# Substitutions in an antibody Fv modelled against a DUF1330 domain-containing protein

The target, a DUF1330 domain-containing protein from *Pelistega ratti*: MAAYIVMHIEVSNPAQYEQYKVLSSLAMKAHDAKILVRGGEEIVLEGESLKRTVIMEFPSVKAAQSFYHSSQYRRARNVREGAAKVDMCIIQGI

The starting Fv, with each chain numbered sequentially: VH: QVQLTESGPGLVAPSQSLSITCTVSGFSLTDKFVHWVRQPPGKGLEWLVVIIRKDQPTYNSALKSRLSISKDNSKSQVFLKMNSLQTDDTAMYYCARGVQLAYWGQGTTLTVSS VL: DIELTQSPATLSVTPGDSVSLSCRASQSVDTFLHWYQQKSHESPRLLIKYDDLPESGIPSRFSGSGSGTDFTLSINSVETEDFGMYFCQQSKFNPYTFGGGTKLEIK

Co-folded model of the target and the binder:
């Protein structure tokens, strides 16, 4: 069953955050991540904006964990340090 | 084929202001990074500014008070404005595209002289 | 500003030699270090991004290594078209800065 990484991101340093996206794109490609949403337009229906949203699909929770802890994504996370506030989780699909 | 072409006045007197234009083709300016970088004669490279489609421009903090960048998507052009020119602003001025400056124009020479 | 110190300033070699060009940062730039080539009368060309990731289309004889403060560009078996200037550049801190360059020239 597929699993999903859901991210909500408040970007404070846009130029630095874009450098993270270069490295995160390489990590996503290396780990069979399917990008479903990457900063798409938000239409707020209730409550407050979730800011920037990224949704990635993985074949399993284990695959999503392997991506997150990989050397490729660890390099990307280091590049992101200080450029954004990130809430990020893995969600099991049905 | 991606192309960037810089154009400017060539020669300007000290204390004046100028505009240097980067004209692009082979891609849409929408959501693309464009940098300005200069190179004084016989010297190294100095980064000036980047403009990103979604966010505010980021200026070299040492030069921010003299620089402004803008763009016109319908004309495929990016503009660099510089105030209070001095002789040490004499350089080749390049525009470049990409987060890591992967595509460069040929450059345009600016000479600041009386 | 982050100072990038490149050494040597000039490197004189014969085609076929293998060489290493050094870039030292005044403080850690983590993986935010890139390498450019600039041949005479040409614009700069991106070779290596993020210390060791080659740009598309770059010959395999070019490689990058290092991290933090000490970085190396290696050219295995220099070819005649490789002569020119080589610059490192950091993108961690504003302003982005370039090194002073290493001139690779024929002996």
């Amino acid at each position: 069953m597929a699993a999903y990484i859901v991210m909500h991101i408040e970007v404070s340093n846009p130029a630095q955050y874009e450098q993270y996206k270069v490295l995160s794109s390489l990590a996503m490609k290396a780990h069979d991540a399917k990008i479903l949403v990457r900063g798409g337009e938000e239409i707020v229906l209730e409550g407050e904006s979730l800011k920037r949203t990224v949704i990635m699909e993985f074949p399993s929770v284990k695959a999503a964990q392997s991506f997150y802890h990989s050397s490729q994504y660890r390099r990307a996370r280091n590049v992101r340090e200080g450029a954004a506030k990130v809430d990020m989780c893995i969600i099991q699909g049905i | 084929q991606v192309q960037l072409t810089e154009s400017g006045p060539g020669l300007v007197a000290p204390s004046q202001s100028l505009s240097i234009t980067c004209t692009v083709s082979g891609f849409s300016l929408t959501d693309k990074f464009v940098h300005w970088v200069r190179q004084p004669p016989g010297k190294g490279l100095e980064w000036l500014v980047v403009i990103i489609r979604k966010d505010q421009p980021t200026y070299n903090s040492a030069l921010k008070s003299r620089l402004s960048i803008s763009k016109d998507n319908s004309k495929s052009q990016v503009f660099l404005k510089m105030n209070s020119l001095q002789t040490d602003d004499t350089a080749m001025y390049y525009c470049a595209r990409g987060v890591q400056l992967a595509y460069w124009g040929q450059g345009t020479t600016l000479t600041v002289s009386s | 500003d982050i100072e990038l110190t490149q050494s040597p300033a000039t490197l004189s070699v014969t085609p076929g030699d293998s060489v290493s060009l050094s870039c030292r940062a005044s403080q850690s730039v983590d993986t935010f270090l890139h390498w450019y080539q600039q041949k005479s009368h040409e614009s700069p060309r991106l070779l290596i991004k993020y210390d060791d990731l080659p740009e598309s289309g770059i010959p395999s004889r070019f490689s990058g290594s290092g991290s933090g403060t000490d970085f190396t560009l290696s050219i295995n078996s220099v070819e005649t078209e490789d002569f020119g200037m080589y610059f490192c550049q950091q993108s961690k801190f504003n302003p982005y800065t370039f090194g002073g360059g290493t001139k690779l020239e024929i002996k």

Every structure and binding outcome described here was predicted by computation, and none was measured.

## Heavy Ile52Met

Heavy Ile52Met, in CDR-H2, was expected to enhance affinity. Isoleucine had packed against the target's Pro14, whereas the longer, unbranched methionine lay against Ala15. Next door, heavy Arg53 gained a salt bridge to target Glu18, although it also approached the like-charged Lys21. The flexible side chain may have let the loop settle more favorably. This design became the parent sequence.

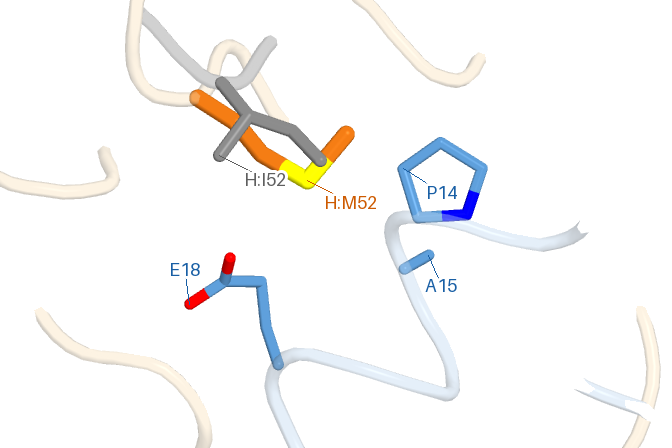
Heavy Ile52Met near target Pro14, Ala15 and Glu18, with the old side chain gray, the new one orange and target residues blue. These views use one predicted model apiece and draw its polar contacts as dashes; only those that persist from model to model count as bonds in the text.

## Light Lys49Ser

The framework substitution light Lys49Ser was predicted to be harmful and was dropped. Lysine had only grazed target Val22, yet with serine the complex could not be modelled confidently. So small a contact did not explain the loss.

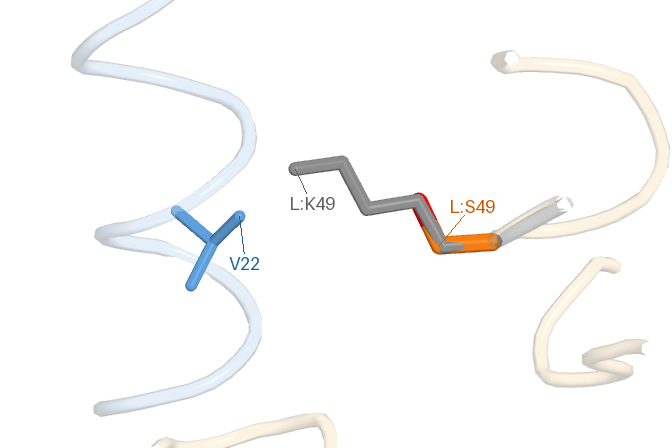
Light Lys49Ser beside target Val22.

## Light Tyr50Ile

Light Tyr50Ile, in CDR-L2, was expected to reduce affinity greatly, leaving the parent sequence unchanged. Tyrosine had packed against target Gln19, Val22 and Leu23, hydrogen-bonded to Gln19 and shared a backbone hydrogen bond with Arg75. No reliable binding arrangement emerged with isoleucine, which is hydrophobic but probably lacked the reach and broad face of the ring.

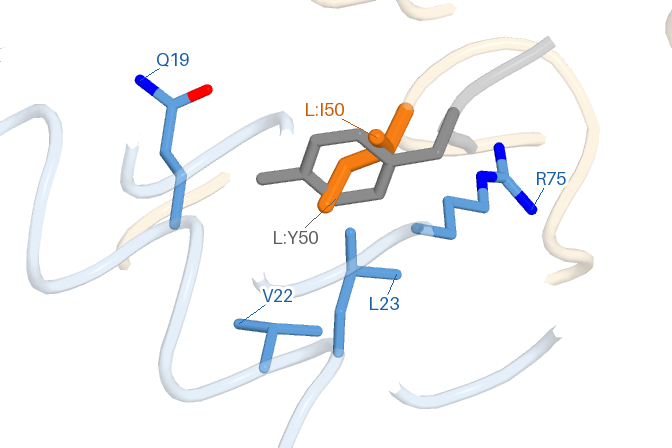
Light Tyr50Ile with target Gln19, Val22, Leu23 and Arg75.

## Heavy Phe33Leu + light Tyr50Asp

Heavy Phe33Leu + light Tyr50Asp was predicted to be very harmful and was discarded. The position of the Fv became uncertain once it lost both the CDR-H1 ring that rested on target Glu18 and the tyrosine covering Val22 and Leu23. A short, charged aspartate seemed ill suited to that nonpolar patch, but the two effects could not be separated.

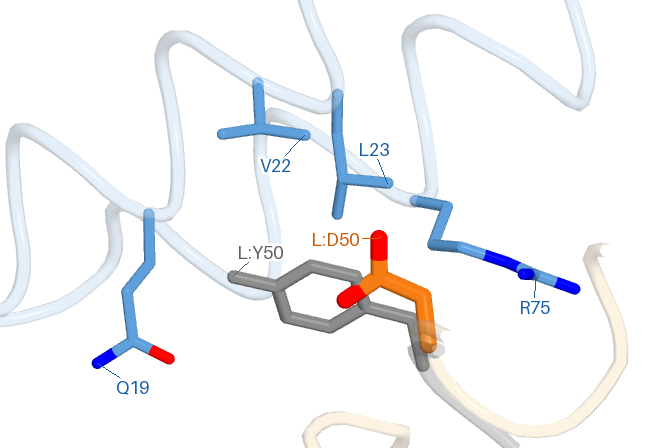
Light Tyr50Asp, laid onto the parent's pose, with target Gln19, Val22, Leu23 and Arg75.

## Light Leu53Gly

A large reduction in affinity was expected from light Leu53Gly, which was not kept. This CDR-L2 leucine had made only glancing contact with target Leu23, Leu26 and Arg75, but the glycine design could not be placed with confidence. Glycine may have uncovered the edge of the hydrophobic patch or loosened the loop carrying light Tyr50.

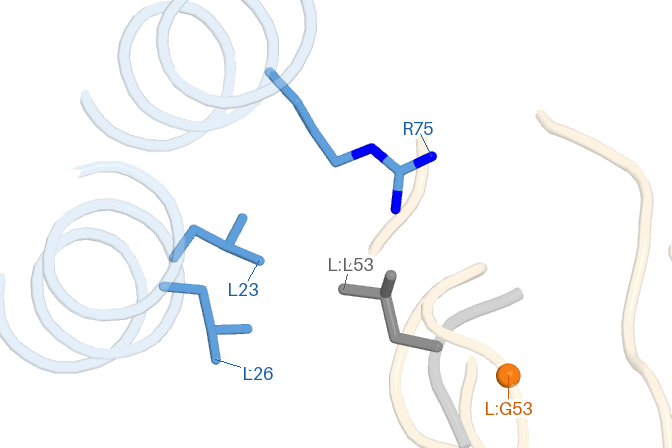
Light Leu53Gly, superimposed on the parent's pose, near target Leu23, Leu26 and Arg75.

## Heavy Arg53Gln + light Phe32His

Heavy Arg53Gln + light Phe32His was expected to reduce affinity, so the parent sequence stayed. Neutral glutamine lost the salt bridge to target Glu18 and made no lasting contact. In CDR-L1, phenylalanine had packed against target Gln16, Gln19 and Val79; histidine kept Val79 and hydrogen-bonded to Gln16. Light Ser91 and Lys92 gained backbone hydrogen bonds with Gln16, while light Tyr50 traded Val22 for Val79. The new polar contacts apparently did not repay the combined losses.

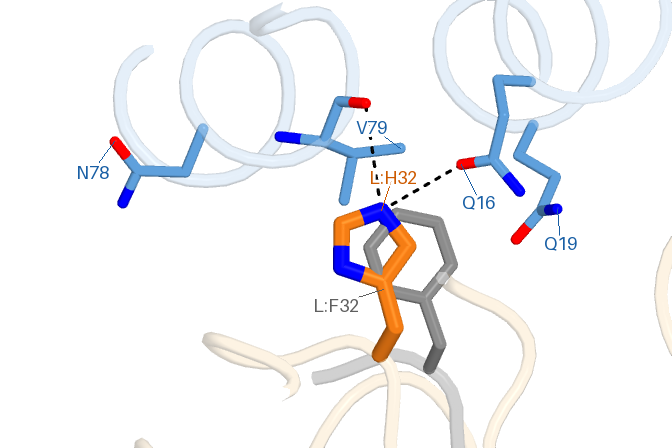
Light Phe32His with target Gln16, Gln19, Asn78 and Val79.

## Light His34Val + Tyr50Gly

The prediction for light His34Val + Tyr50Gly was strongly harmful, and the pair was set aside. The CDR-L1 histidine had merely brushed target Gln19, whereas the tyrosine had spanned Gln19, Val22 and Leu23. No dependable model of the complex resulted. Removing the ring was a plausible cause, though the valine may have contributed.

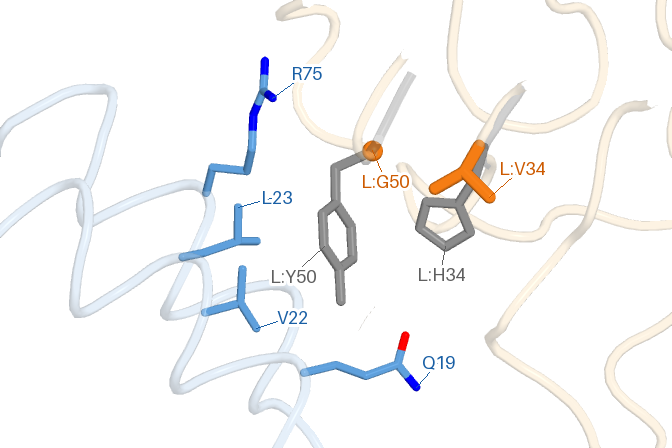
Light His34Val + Tyr50Gly, overlaid on the parent's pose, with target Gln19, Val22, Leu23 and Arg75.

## Light Phe32Asn

Light Phe32Asn was predicted to be harmful and was not adopted. The small, polar asparagine scarcely reached target Gln16, Gln19 and Val79, all of which the ring had packed against. Light Tyr96 picked up a hydrogen bond to Gln19, but nonpolar bulk at position 32 seemed to matter more.

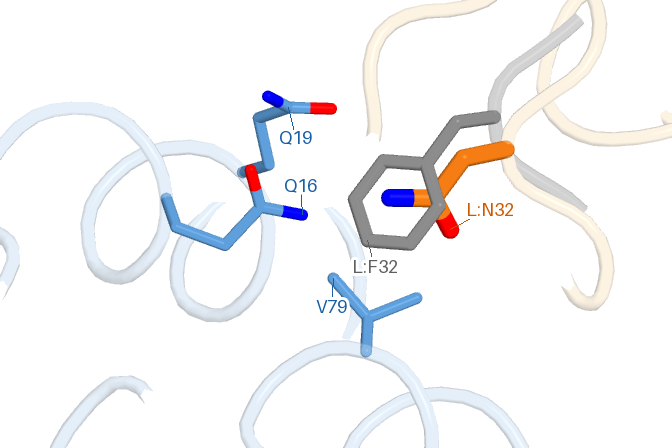
Light Phe32Asn facing target Gln16, Gln19 and Val79.

## Light Thr31Val + Phe32Leu

Together, light Thr31Val + Phe32Leu were expected to enhance affinity, and both entered the parent sequence. Threonine had packed against target Arg75; valine lay loosely near Leu23, Arg75 and Val79. Leucine gave up Gln16 but kept Gln19 and Val79, so this packing did not require a ring. Target Gln19 lost its hydrogen bond to light Tyr50 and gained one to heavy Gln100, while heavy Met52 added contact with Pro14. The benefit may have come from this resettling, and neither substitution could be credited alone.

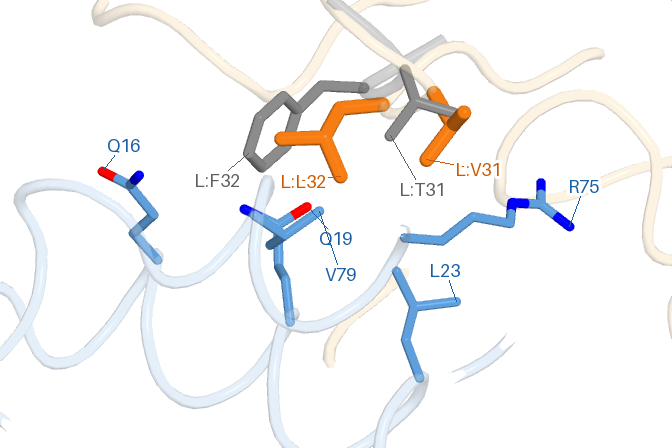
Light Thr31Val + Phe32Leu with target Gln16, Gln19, Leu23, Arg75 and Val79.

## Heavy Val99Phe + light Ser91Thr

Heavy Val99Phe + light Ser91Thr was expected to reduce affinity and was rejected. The CDR-H3 valine had fitted against target Glu18, Gln19 and Val22. Phenylalanine packed on Ala15 and Gln19 instead, and heavy Gln100 lost its hydrogen bond. In CDR-L3, threonine preserved both of serine's hydrogen bonds to Gln19, making the bulky ring the likelier, though unproven, cause.

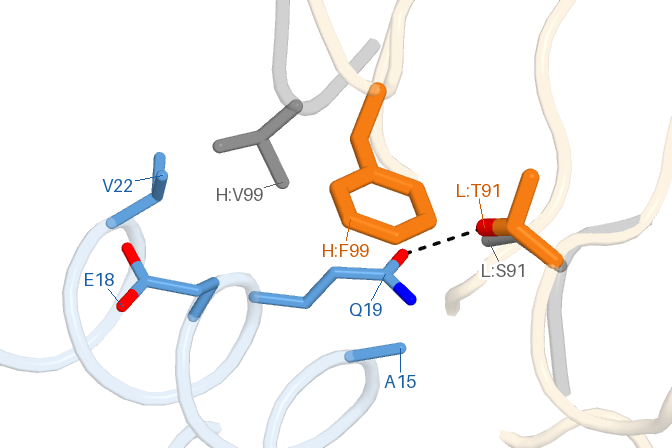
Heavy Val99Phe + light Ser91Thr with target Ala15, Glu18, Gln19 and Val22.

## Heavy Arg53Lys

Heavy Arg53Lys was predicted to be harmful, and arginine was retained. Lysine conserved the charge but did not hold the salt bridge to target Glu18. Heavy Met52 also left Pro14 and Ala15, and light Asp52 lost its salt bridge to Arg75. New packing by heavy Phe33 on Ala15 and light Val31 on Leu23 apparently could not offset this wider disturbance.

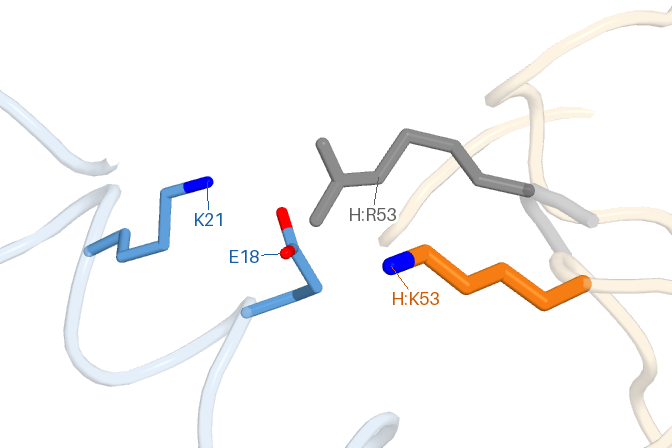
Heavy Arg53Lys near target Glu18 and Lys21.

## Heavy Val99Thr + light Tyr96Val

Heavy Val99Thr + light Tyr96Val was expected to reduce affinity sharply and went no further. Threonine, similar to valine in shape but more polar, kept target Gln19 and lost Glu18 and Val22. The shortened CDR-L3 residue lost tyrosine's faint contacts with Ala15 and Gln19, and heavy Met52 slipped off Pro14. Thinner packing probably explained the result, with either substitution possibly responsible.

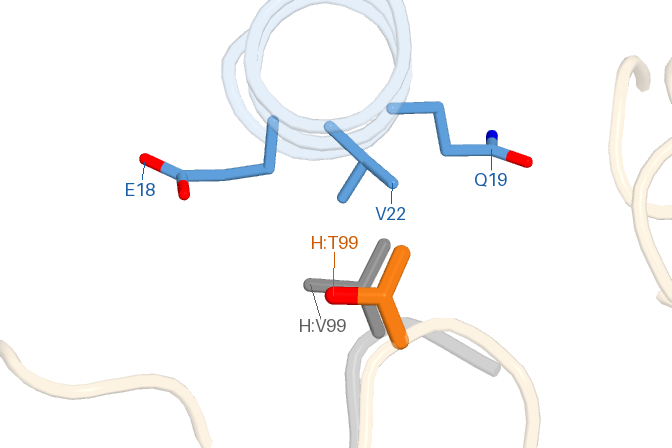
Heavy Val99Thr against target Glu18, Gln19 and Val22.

## Light His34Ser

Light His34Ser was predicted to be harmful, so histidine remained. Serine lost the marginal contact with target Gln19, although light Asp51 gained a salt bridge to Arg75. The contacts gave no clear explanation; histidine may have supported the residues surrounding Gln19.

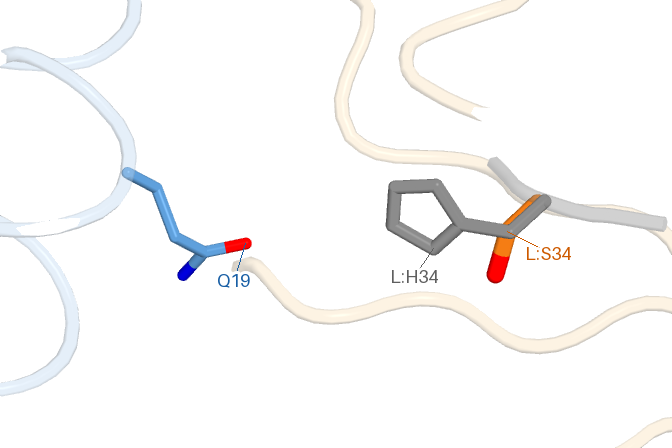
Light His34Ser beside target Gln19.

## Light Asp30Asn

Enhanced affinity was expected from light Asp30Asn, and it joined the parent sequence. Both side chains at this CDR-L1 position only skimmed target Asn78, so direct contacts did not account for the gain. Removing a negative charge while keeping nearly the same shape may have suited the rim of the interface.

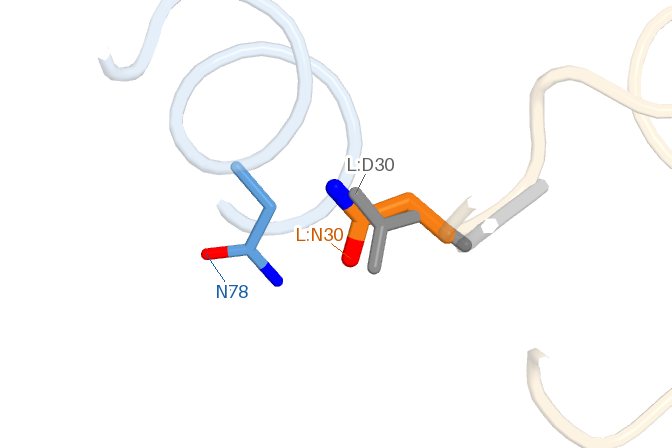
Light Asp30Asn next to target Asn78.

## Light Tyr96Trp

Light Tyr96Trp was predicted to be harmless but brought no clear gain, and tyrosine was kept. Tyrosine had lightly touched target Ala15 and Gln19, and tryptophan just reached Gln19. The position appeared to accommodate a larger ring without making use of it.

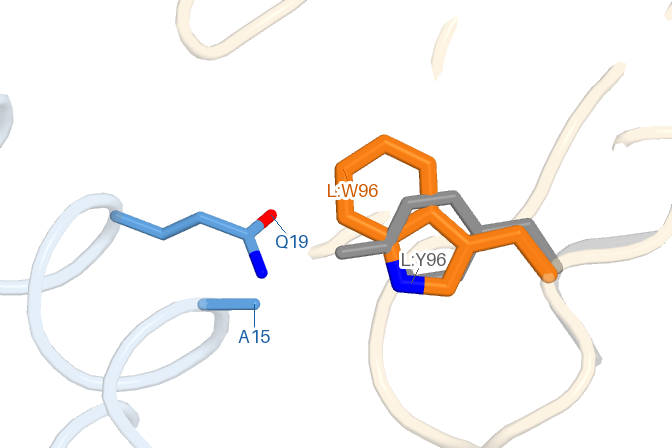
Light Tyr96Trp near target Ala15 and Gln19.

## Light Asn30Tyr + Tyr50Met

Light Asn30Tyr + Tyr50Met was expected to reduce affinity and was not carried forward. The new tyrosine hydrogen-bonded to target Asn78 and packed against Asn78 and Val79. Methionine, long and nonpolar, preserved the packing on Gln19, Val22 and Leu23, but the backbone hydrogen bond with Arg75 disappeared. That loss may have outweighed the added contacts, although a cost from Tyr30 could not be excluded.

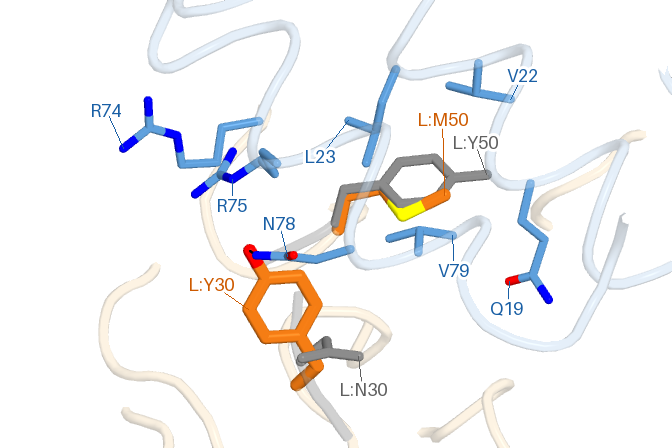
Light Asn30Tyr + Tyr50Met with target Gln19, Val22, Leu23, Arg74, Arg75, Asn78 and Val79.

## Heavy Arg53Lys + Gln100Glu

Heavy Arg53Lys + Gln100Glu was predicted to be neutral, and the parent sequence stood. This time lysine maintained the salt bridge to target Glu18, still close to Lys21. Glutamate in CDR-H3 gave up glutamine's hydrogen bond to Gln19 and only grazed Val22, suggesting that this bond was dispensable here.

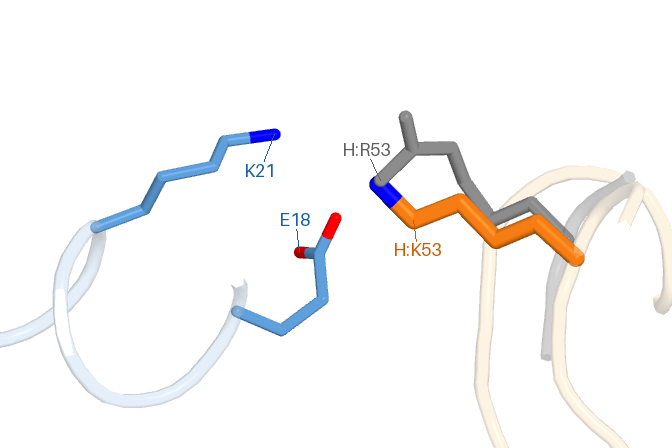
Heavy Arg53Lys with target Glu18 and Lys21.

## Heavy Arg53Lys + light Pro54Leu

Heavy Arg53Lys + light Pro54Leu was expected to leave affinity about unchanged and was not retained. Lysine stayed near target Lys21 without bridging to Glu18, while heavy Gln56 gained packing on Pro14. Neither proline nor leucine at the CDR-L2 position engaged the target. The Glu18 salt bridge therefore seemed inessential, and the effect of lysine appeared to depend on the surrounding sequence.

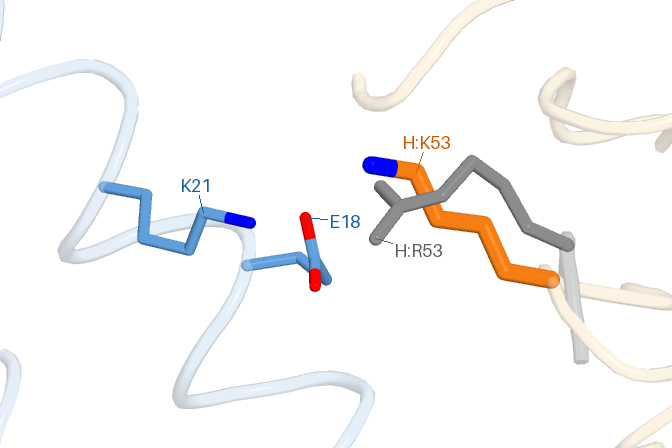
Heavy Arg53Lys alongside target Glu18 and Lys21.

## The resulting Fv

The best design combined heavy Ile52Met with light Asp30Asn + Thr31Val + Phe32Leu. Its interface was modelled with confidence, and its predicted affinity was far higher than that of the starting Fv.

Its sequence was: VH: QVQLTESGPGLVAPSQSLSITCTVSGFSLTDKFVHWVRQPPGKGLEWLVVIMRKDQPTYNSALKSRLSISKDNSKSQVFLKMNSLQTDDTAMYYCARGVQLAYWGQGTTLTVSS VL: DIELTQSPATLSVTPGDSVSLSCRASQSVNVLLHWYQQKSHESPRLLIKYDDLPESGIPSRFSGSGSGTDFTLSINSVETEDFGMYFCQQSKFNPYTFGGGTKLEIK

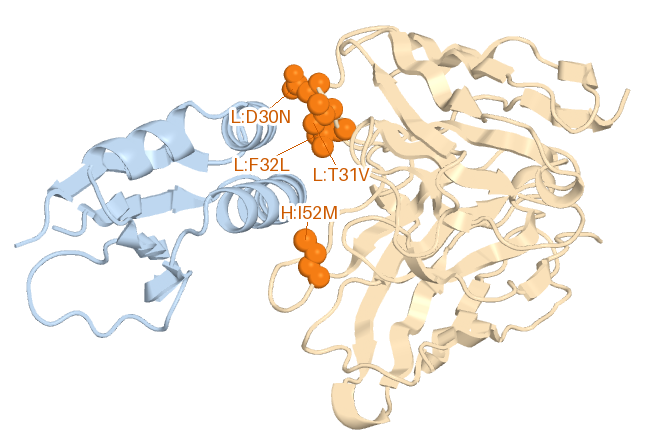
The whole final complex, with the target pale blue, the Fv pale orange and side chains that differ from the start as orange spheres.

## What the predictions favored against this target

The modelled site was helical and centered on target Gln19, which was hydrogen-bonded by light Ser91 and heavy Gln100 and enclosed by heavy Val99, light Leu32 and light Tyr50. The predictions favored tyrosine at light 50 to cover Val22 and Leu23, a compact hydrophobic residue at heavy 99, and nonpolar bulk at light 32 against Val79, with leucine there and valine at 31 faring best.

Toward the edges, they favored methionine at heavy 52 against Pro14 and Ala15, and asparagine over aspartate at light 30. Heavy Phe33 packed on Glu18, and salt bridges joined heavy Arg53 to Glu18 and light Asp52 to Arg75. Arginine was the safer choice at heavy 53, though lysine was tolerated in some combinations.

The predictions argued against replacing light Tyr50, putting polar residues at light 32, or making heavy 99 larger or more polar, although much of that evidence came from paired substitutions. They also disfavored shortening light His34, Lys49 or Leu53, each of which mattered more than its faint contacts suggested.